Target, a bacterial plasmid maintenance system killer protein: MADDLFYDRKSKSTRSFPAELRRTARRKLLYLHDAADLQDLRVPPGNRLEALKGNLKGFHSLRINDQWRLVFRWSGGQSYDVQIVDYHR

Starting design, a 94-residue minibinder: MSEKLKKLKELKKKVLSGADIIMDLELFLRSSPEAKGIIREDFLESLLEAATKIKAQLPPGDNDSPEEKNLRRDVEDFYGDTKYFVEKIKEELQ

The site on the target comprised a helical face bearing Arg23, Arg27, Tyr31 and Asp34, a largely nonpolar stretch from Val43 to Gly46, and a charged cluster of Arg48, Arg63 and Asp66. Binder helix 1 lay against the helical face, and helix 4 covered the other two regions. All structures and binding outcomes were predicted by calculation, and none was measured.

## Mutant 1

Asp20→Leu, in binder helix 1, greatly reduced predicted binding. The aspartate had formed a salt bridge and a backbone hydrogen bond with target Arg23. Leucine cannot pair with that charge, which may have mattered in this background, but the mutant could not be placed reliably on the target.

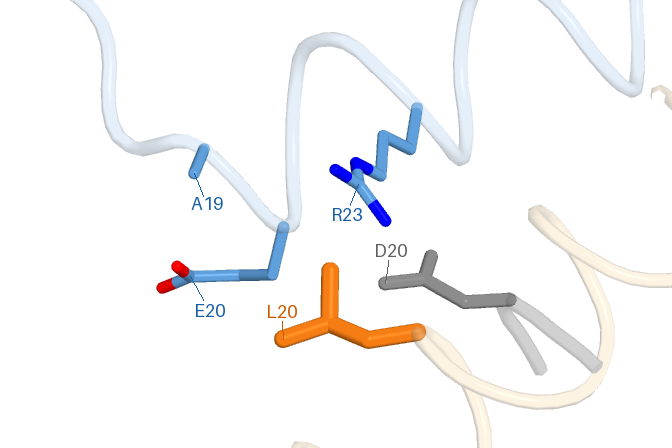
Binder Asp20→Leu, with the old side chain in gray, the new one in orange, and target Ala19, Glu20 and Arg23 in blue. Each close-up shows one of several predicted models, with close polar atoms joined by dashes; the text follows the consensus of the predictions, so the two can differ.

## Mutant 2

Met23→Glu, Lys69→His and Asn70→Arg together were strongly disfavored by the calculation. Binder Met23 had rested against target Arg23, Arg26 and Arg27. Binder Asn70 had hydrogen-bonded to target Arg63 and the backbone of Asp66, a residue that binder Lys69 only grazed. No dependable model of the complex emerged, and the loss could not be assigned to one mutation.

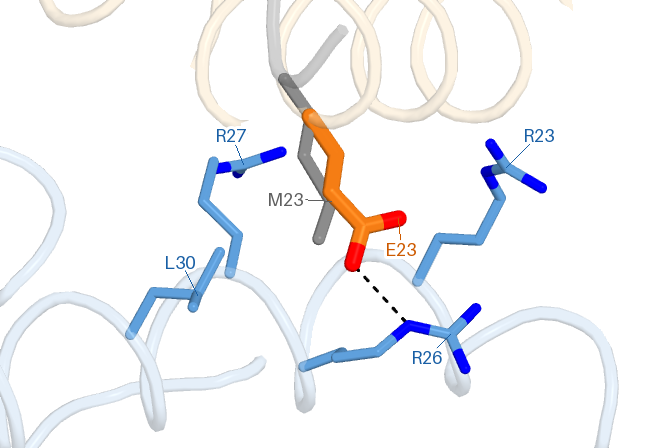
Binder Met23→Glu beside target Arg23, Arg26, Arg27 and Leu30.

## Mutant 3

With Asn70→Glu, Arg73→Glu and Tyr84→Phe, predicted binding was much weaker. Binder Asn70 and Arg73 had both engaged target Asp66, while binder Tyr84 had covered target Val43, Pro44 and Pro45. Two new carboxylates near that aspartate could have been repelled, although the binding geometry was too uncertain to confirm this.

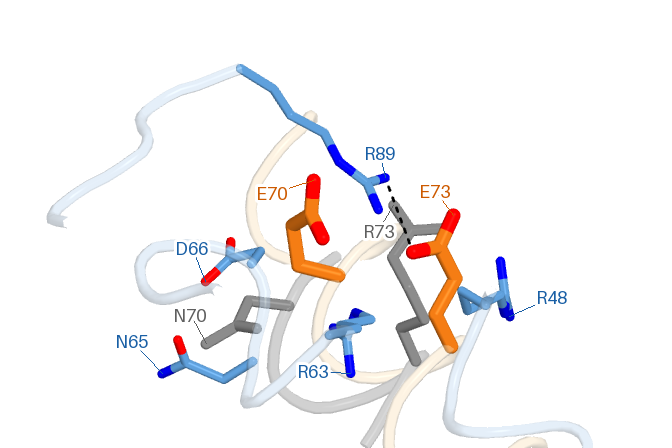
Binder Arg73→Glu and Asn70→Glu near target Arg48, Arg63, Asn65 and Asp66.

## Mutant 4

Arg73→Glu alone was computed to be highly unfavorable. The arginine had formed a salt bridge with target Asp66 despite lying near the positive charges of target Arg48 and Arg63. Glutamate paired with Arg63 instead, but binder Asn70 lost its hydrogen bonds and binder Tyr84 lost contact with target Pro45. The new charge pair apparently could not replace that network.

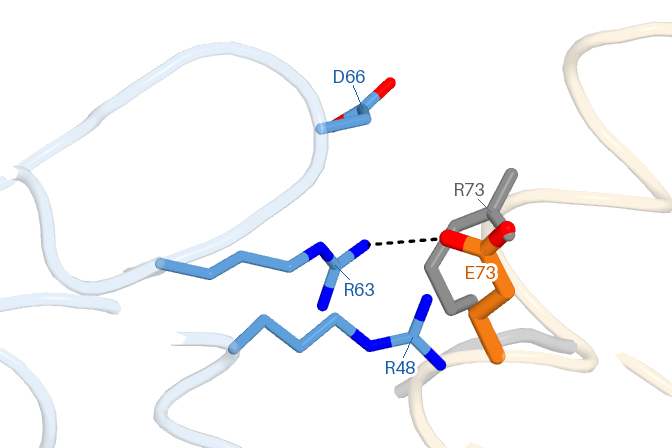
Binder Arg73→Glu among target Arg48, Arg63 and Asp66.

## Mutant 5

Gly80→Ala improved predicted binding, making this mutant the best design so far. Both residues made only marginal contact with target Pro45, so the contacts did not explain the gain. Alanine favors helices more than glycine does and may have steadied binder helix 4.

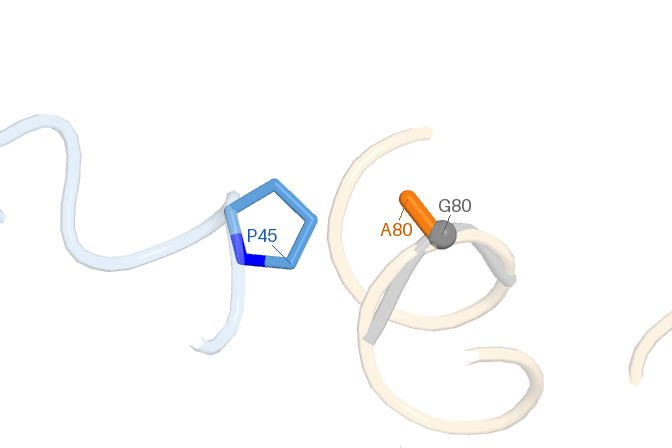
Binder Gly80→Ala opposite target Pro45.

## Mutant 6

Adding Ser31→Arg, Phe78→Tyr and Asp81→Asn was expected to hurt binding considerably. Binder Arg31 gained a salt bridge to target Asp34, position 78 remained without a stable contact, and Asn81 preserved the contacts with target Pro44 and Gly46. The binder also shifted: its Asp20 and Asp24 met target Arg27, its Ile22 left that residue, and its Met23 left target Arg23 and Arg26. Which mutation caused the loss was unresolved.

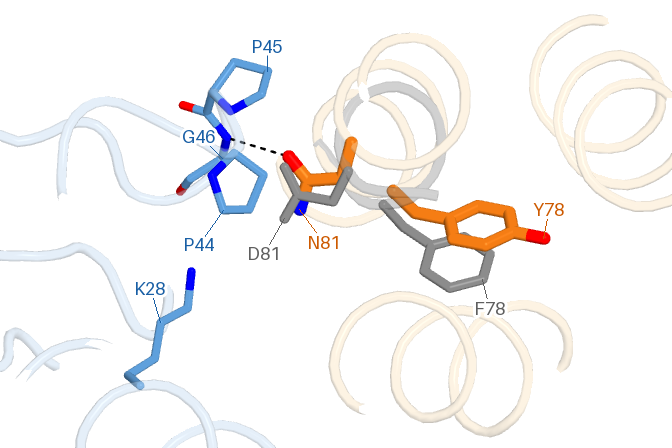
Binder Asp81→Asn and Phe78→Tyr with target Lys28, Pro44, Pro45 and Gly46.

## Mutant 7

Glu26→Asp, Ser31→Arg and Ile38→Phe were favored by the calculation, and all were carried forward. The shorter binder Asp26 kept the hydrogen bond to target Tyr31 but gave up the salt bridge to target Arg27. Binder Arg31 paired with target Asp34, while Phe38, in binder helix 2, had no lasting contact with the target.

The binder shifted, bringing its Met23 against target Tyr31 and its Asp20 and Asp24 against target Arg27. Mutant 6 had gained the same Asp34 salt bridge, so that pair alone did not ensure an improvement.

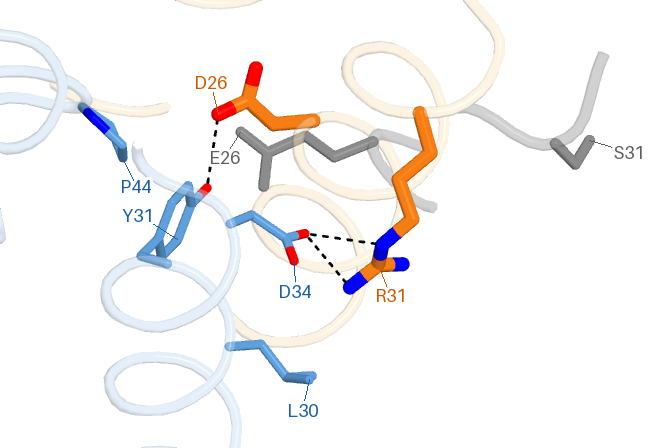
Binder Glu26→Asp and Ser31→Arg near target Leu30, Tyr31, Asp34 and Pro44, with the old binder superimposed on the new pose.

## Mutant 8

Pro66→Phe, Asp81→Pro and Tyr84→Met sharply reduced predicted binding. Binder Pro66 had been peripheral, whereas binder Asp81 and Tyr84 had held the target stretch from Val43 to Gly46. The calculation found no trustworthy arrangement for this mutant. Proline may have distorted helix 4, and losing the aromatic ring may have added to the cost.

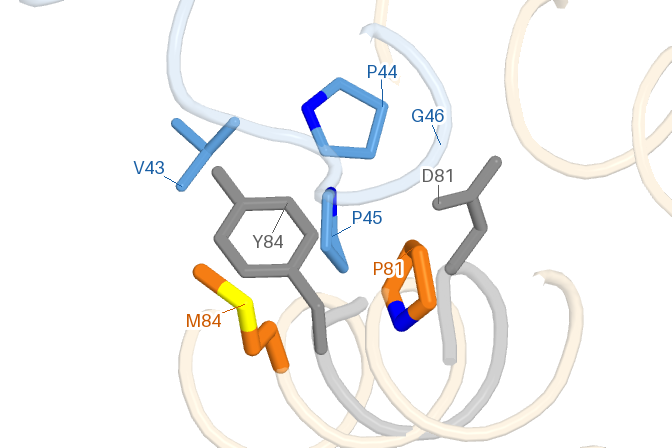
Binder Asp81→Pro and Tyr84→Met, overlaid on the earlier design's pose, beside target Val43 through Gly46.

## Mutant 9

Ile54→Val, Ala56→Ser and Asp81→Asn left predicted binding essentially unchanged and were not retained. The first two, in binder helix 3, made no stable target contact. Like aspartate, binder Asn81 touched target Pro44 and hydrogen-bonded to the Gly46 backbone, suggesting that a negative charge was dispensable there. Binder Asp24 and Arg73 lost some packing without evident net cost.

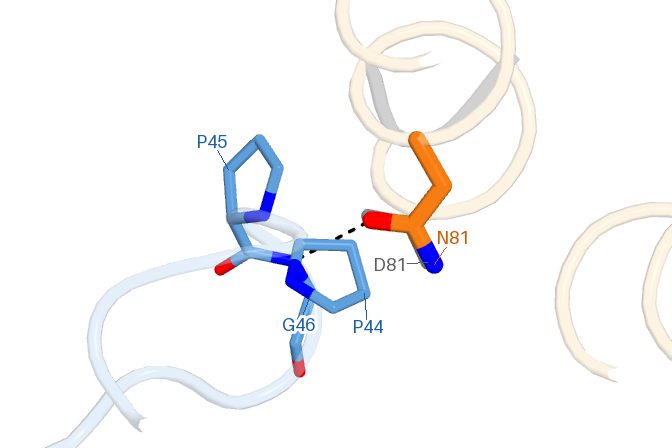
Binder Asp81→Asn against target Pro44, Pro45 and Gly46.

## Mutant 10

Arg73→Glu, now made in mutant 7, again gave far weaker predicted binding. Glutamate stayed against target Arg48, but the salt bridge to target Asp66 disappeared, as did the one between binder Asp20 and target Arg23. Binder Asn70 once more lost hydrogen bonds, suggesting that glutamate at position 73 unsettled its neighbor one helical turn away.

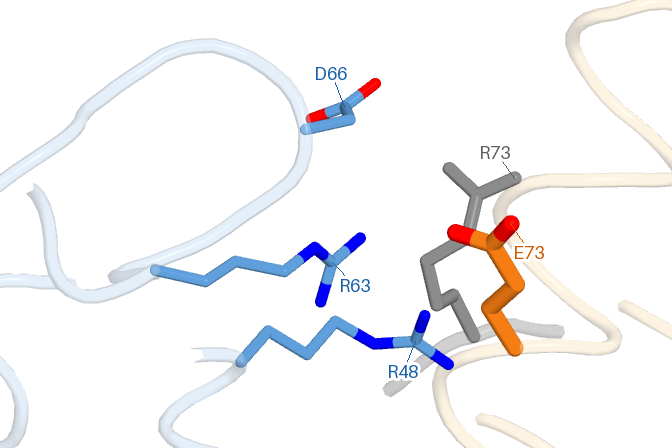
Binder Arg73→Glu facing target Arg48, Arg63 and Asp66.

## Mutant 11

The combination of Asp20→Gln, Lys69→His, Asp77→Tyr and Ala80→Val was computed to be unfavorable. Binder Tyr77 spread over target Pro45, Gly46, Arg48 and Arg63 and hydrogen-bonded to Arg48. Binder His69 gained a hydrogen bond to target Asp66, and binder Val80 stayed on target Pro45. These contacts may not have offset the salt bridges lost from binder Asp77 to target Arg48 and Arg63, and from binder Asp20 to target Arg23.

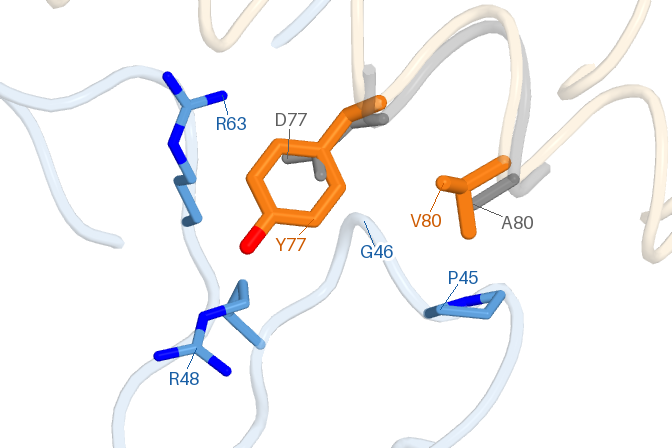
Binder Asp77→Tyr and Ala80→Val with target Pro45, Gly46, Arg48 and Arg63.

## Mutant 12

With Asp20→Leu, Leu71→Phe, Asp81→Asn and Glu91→Lys, predicted binding was stronger, and this mutant replaced mutant 7 as the best design so far. Binder Leu20 gave up the salt bridge to target Arg23 and lay against both Arg23 and Arg27, whose long aliphatic segments can accommodate a nonpolar partner. Binder Asn81 kept the aspartate's contacts, positions 71 and 91 made no stable ones, and binder Asn70 gained a backbone hydrogen bond to target Arg63.

Leucine had fared badly in mutant 1, so its effect probably depended on the shifted pose or the accompanying mutations.

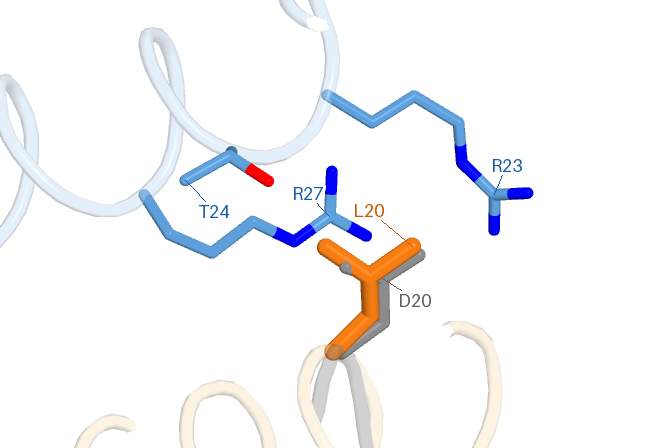
Binder Asp20→Leu alongside target Arg23, Thr24 and Arg27.

## Mutant 13

Val15→Ala, Leu20→Asp, Asp26→Leu and Asn81→Asp were heavily disfavored by the calculation. Binder Asp20 recovered its salt bridge to target Arg23 and hydrogen-bonded to Thr24, but binder Leu26 abandoned target Tyr31 for Pro44, and binder Asn70 lost its backbone hydrogen bonds. Contacts at binder positions 15 and 81 did not change. Loss of the hydrogen bond to Tyr31 was a plausible contributor, though it was not tested alone.

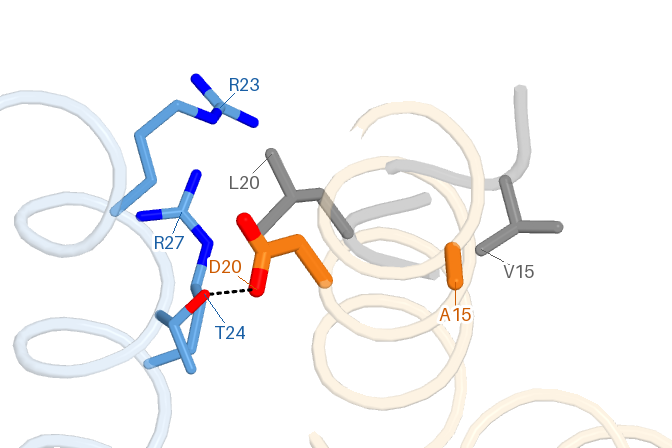
Binder Leu20→Asp and Val15→Ala with target Arg23, Thr24 and Arg27.

## Mutant 14

After Leu16→Gln, Asp26→Glu and Tyr84→Asn, predicted binding was greatly reduced, and the binder's position became uncertain. Binder Leu16 had only brushed target Thr24, and glutamate at binder position 26 had reached target Tyr31 in the starting design. Suspicion therefore fell on binder position 84, where a small amide replaced the ring covering target Val43, Pro44 and Pro45.

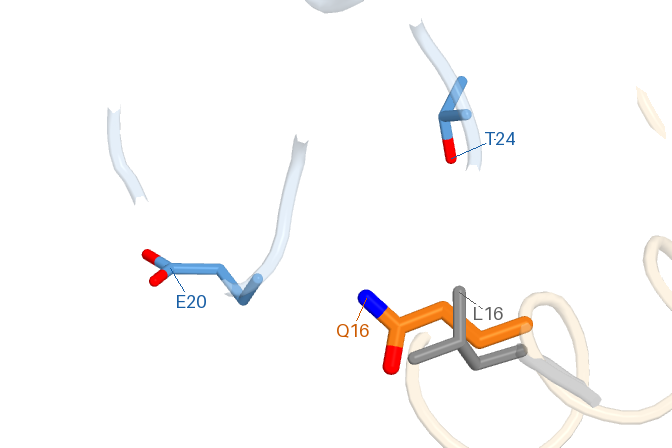
Binder Leu16→Gln, superimposed on the earlier design's pose, near target Glu20 and Thr24.

## Mutant 15

The single mutation Asp74→Gln was expected to hurt binding severely. The aspartate had formed a salt bridge with target Arg63, whereas the neutral glutamine merely skimmed target Asn65. Binder Asn70 also lost its backbone hydrogen bond to Arg63, although binder Arg73 gained contact with that residue. The result pointed to a need for negative charge at position 74.

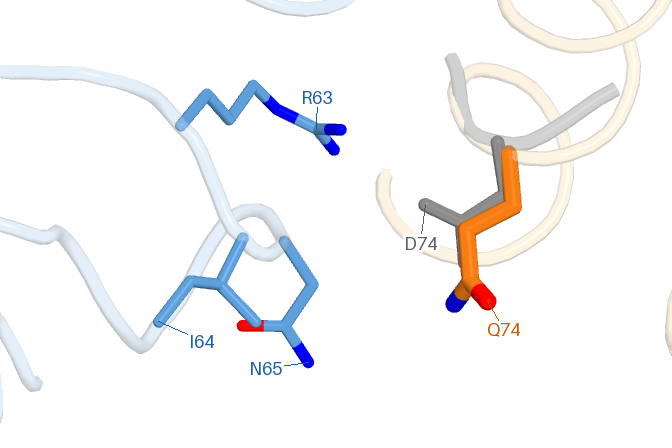
Binder Asp74→Gln beside target Arg63, Ile64 and Asn65.

## Mutant 16

Leu20→Asp, Asp74→Ser and Ala80→Gly made predicted binding much weaker. Binder Asp20 paired with target Arg27, but binder Ser74 lost the link to target Arg63, and binder Gly80 scarcely reached target Pro45. Hydrogen bonds from binder Asn70 to target Arg63 and Asp66 were also lost. The outcome agreed with the single mutations at positions 74 and 80, though the shares could not be separated.

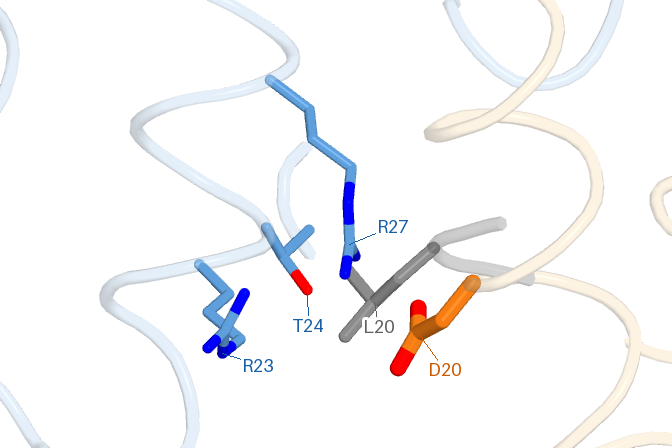
Binder Leu20→Asp next to target Arg23, Thr24 and Arg27.

## Mutant 17

Together, Met23→Ser, Asp74→Asn and Tyr84→Leu were computed to be very unfavorable, and no credible complex was obtained. Binder Met23 had lain against target Arg27 and Tyr31, binder Asp74 had paired with target Arg63, and binder Tyr84 had covered the target's Val43 to Pro45. Smaller or uncharged replacements may thus have weakened all three regions at once.

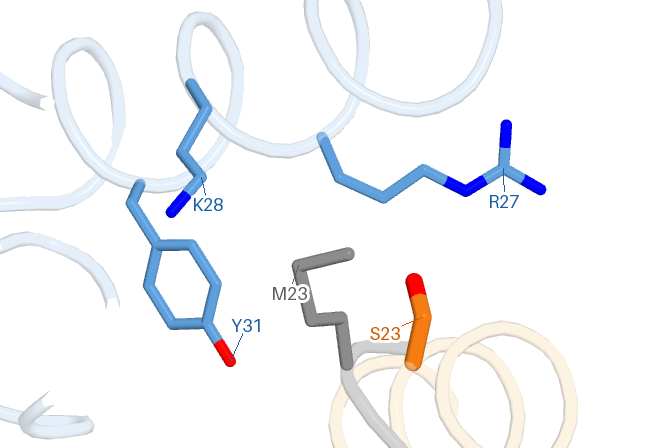
Binder Met23→Ser, overlaid on the earlier design's pose, with target Arg27, Lys28 and Tyr31.

## Mutant 18

Arg73→Tyr reduced predicted binding. Tyrosine remained against target Arg48 and Asp66 but could not form the salt bridge with Asp66, and binder Asn70 lost a backbone hydrogen bond to that residue. The penalty was smaller than glutamate's in earlier backgrounds, perhaps because tyrosine preserved packing without adding a negative charge.

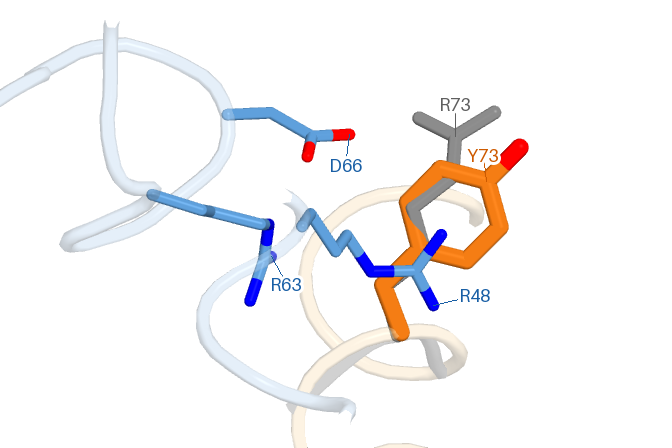
Binder Arg73→Tyr among target Arg48, Arg63 and Asp66.

## Final design and interface requirements

The best design overall was mutant 12: MSEKLKKLKELKKKVLSGALIIMDLDLFLRRSPEAKGFIREDFLESLLEAATKIKAQLPPGDNDSPEEKNFRRDVEDFYANTKYFVEKIKKELQ

It carried Asp20→Leu, Glu26→Asp, Ser31→Arg, Ile38→Phe, Leu71→Phe, Gly80→Ala, Asp81→Asn and Glu91→Lys. Its predicted binding was far stronger than that of the starting design, and its interface was modeled with confidence.

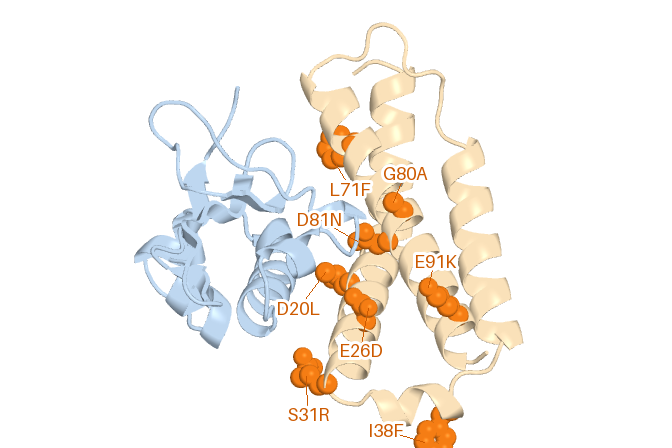
The final complex, with the target in pale blue, the binder in pale orange and side chains that differ from the start as orange spheres.

On binder helix 4, the predictions favored a mixed charge pattern matching the target's cluster: Asp74 and Asp77 facing the target arginines, Arg73 paired with target Asp66, and Asn70 hydrogen-bonding to target Arg63 and Asp66. Single mutations gave direct support at positions 73 and 74, and for alanine over glycine at 80. Over target Val43 to Gly46, the models accepted aspartate or asparagine at binder position 81 and favored designs retaining Tyr84, although that residue was never changed alone.

On binder helix 1, the favored arrangement placed nonpolar Leu20 and Met23 along target Arg23, Arg27 and Tyr31, a hydrogen-bonding Asp26 at target Tyr31, and Arg31 opposite target Asp34. These preferences came from combined mutations, and leucine at position 20 depended on its background.

The predictions disfavored an acid at binder position 73 and loss of the charge at 74. Less directly, they argued against proline at 81, a bulky replacement for Asp77, and polar replacements for Met23. An added contact or salt bridge was no assurance of stronger predicted binding when neighboring interactions were lost.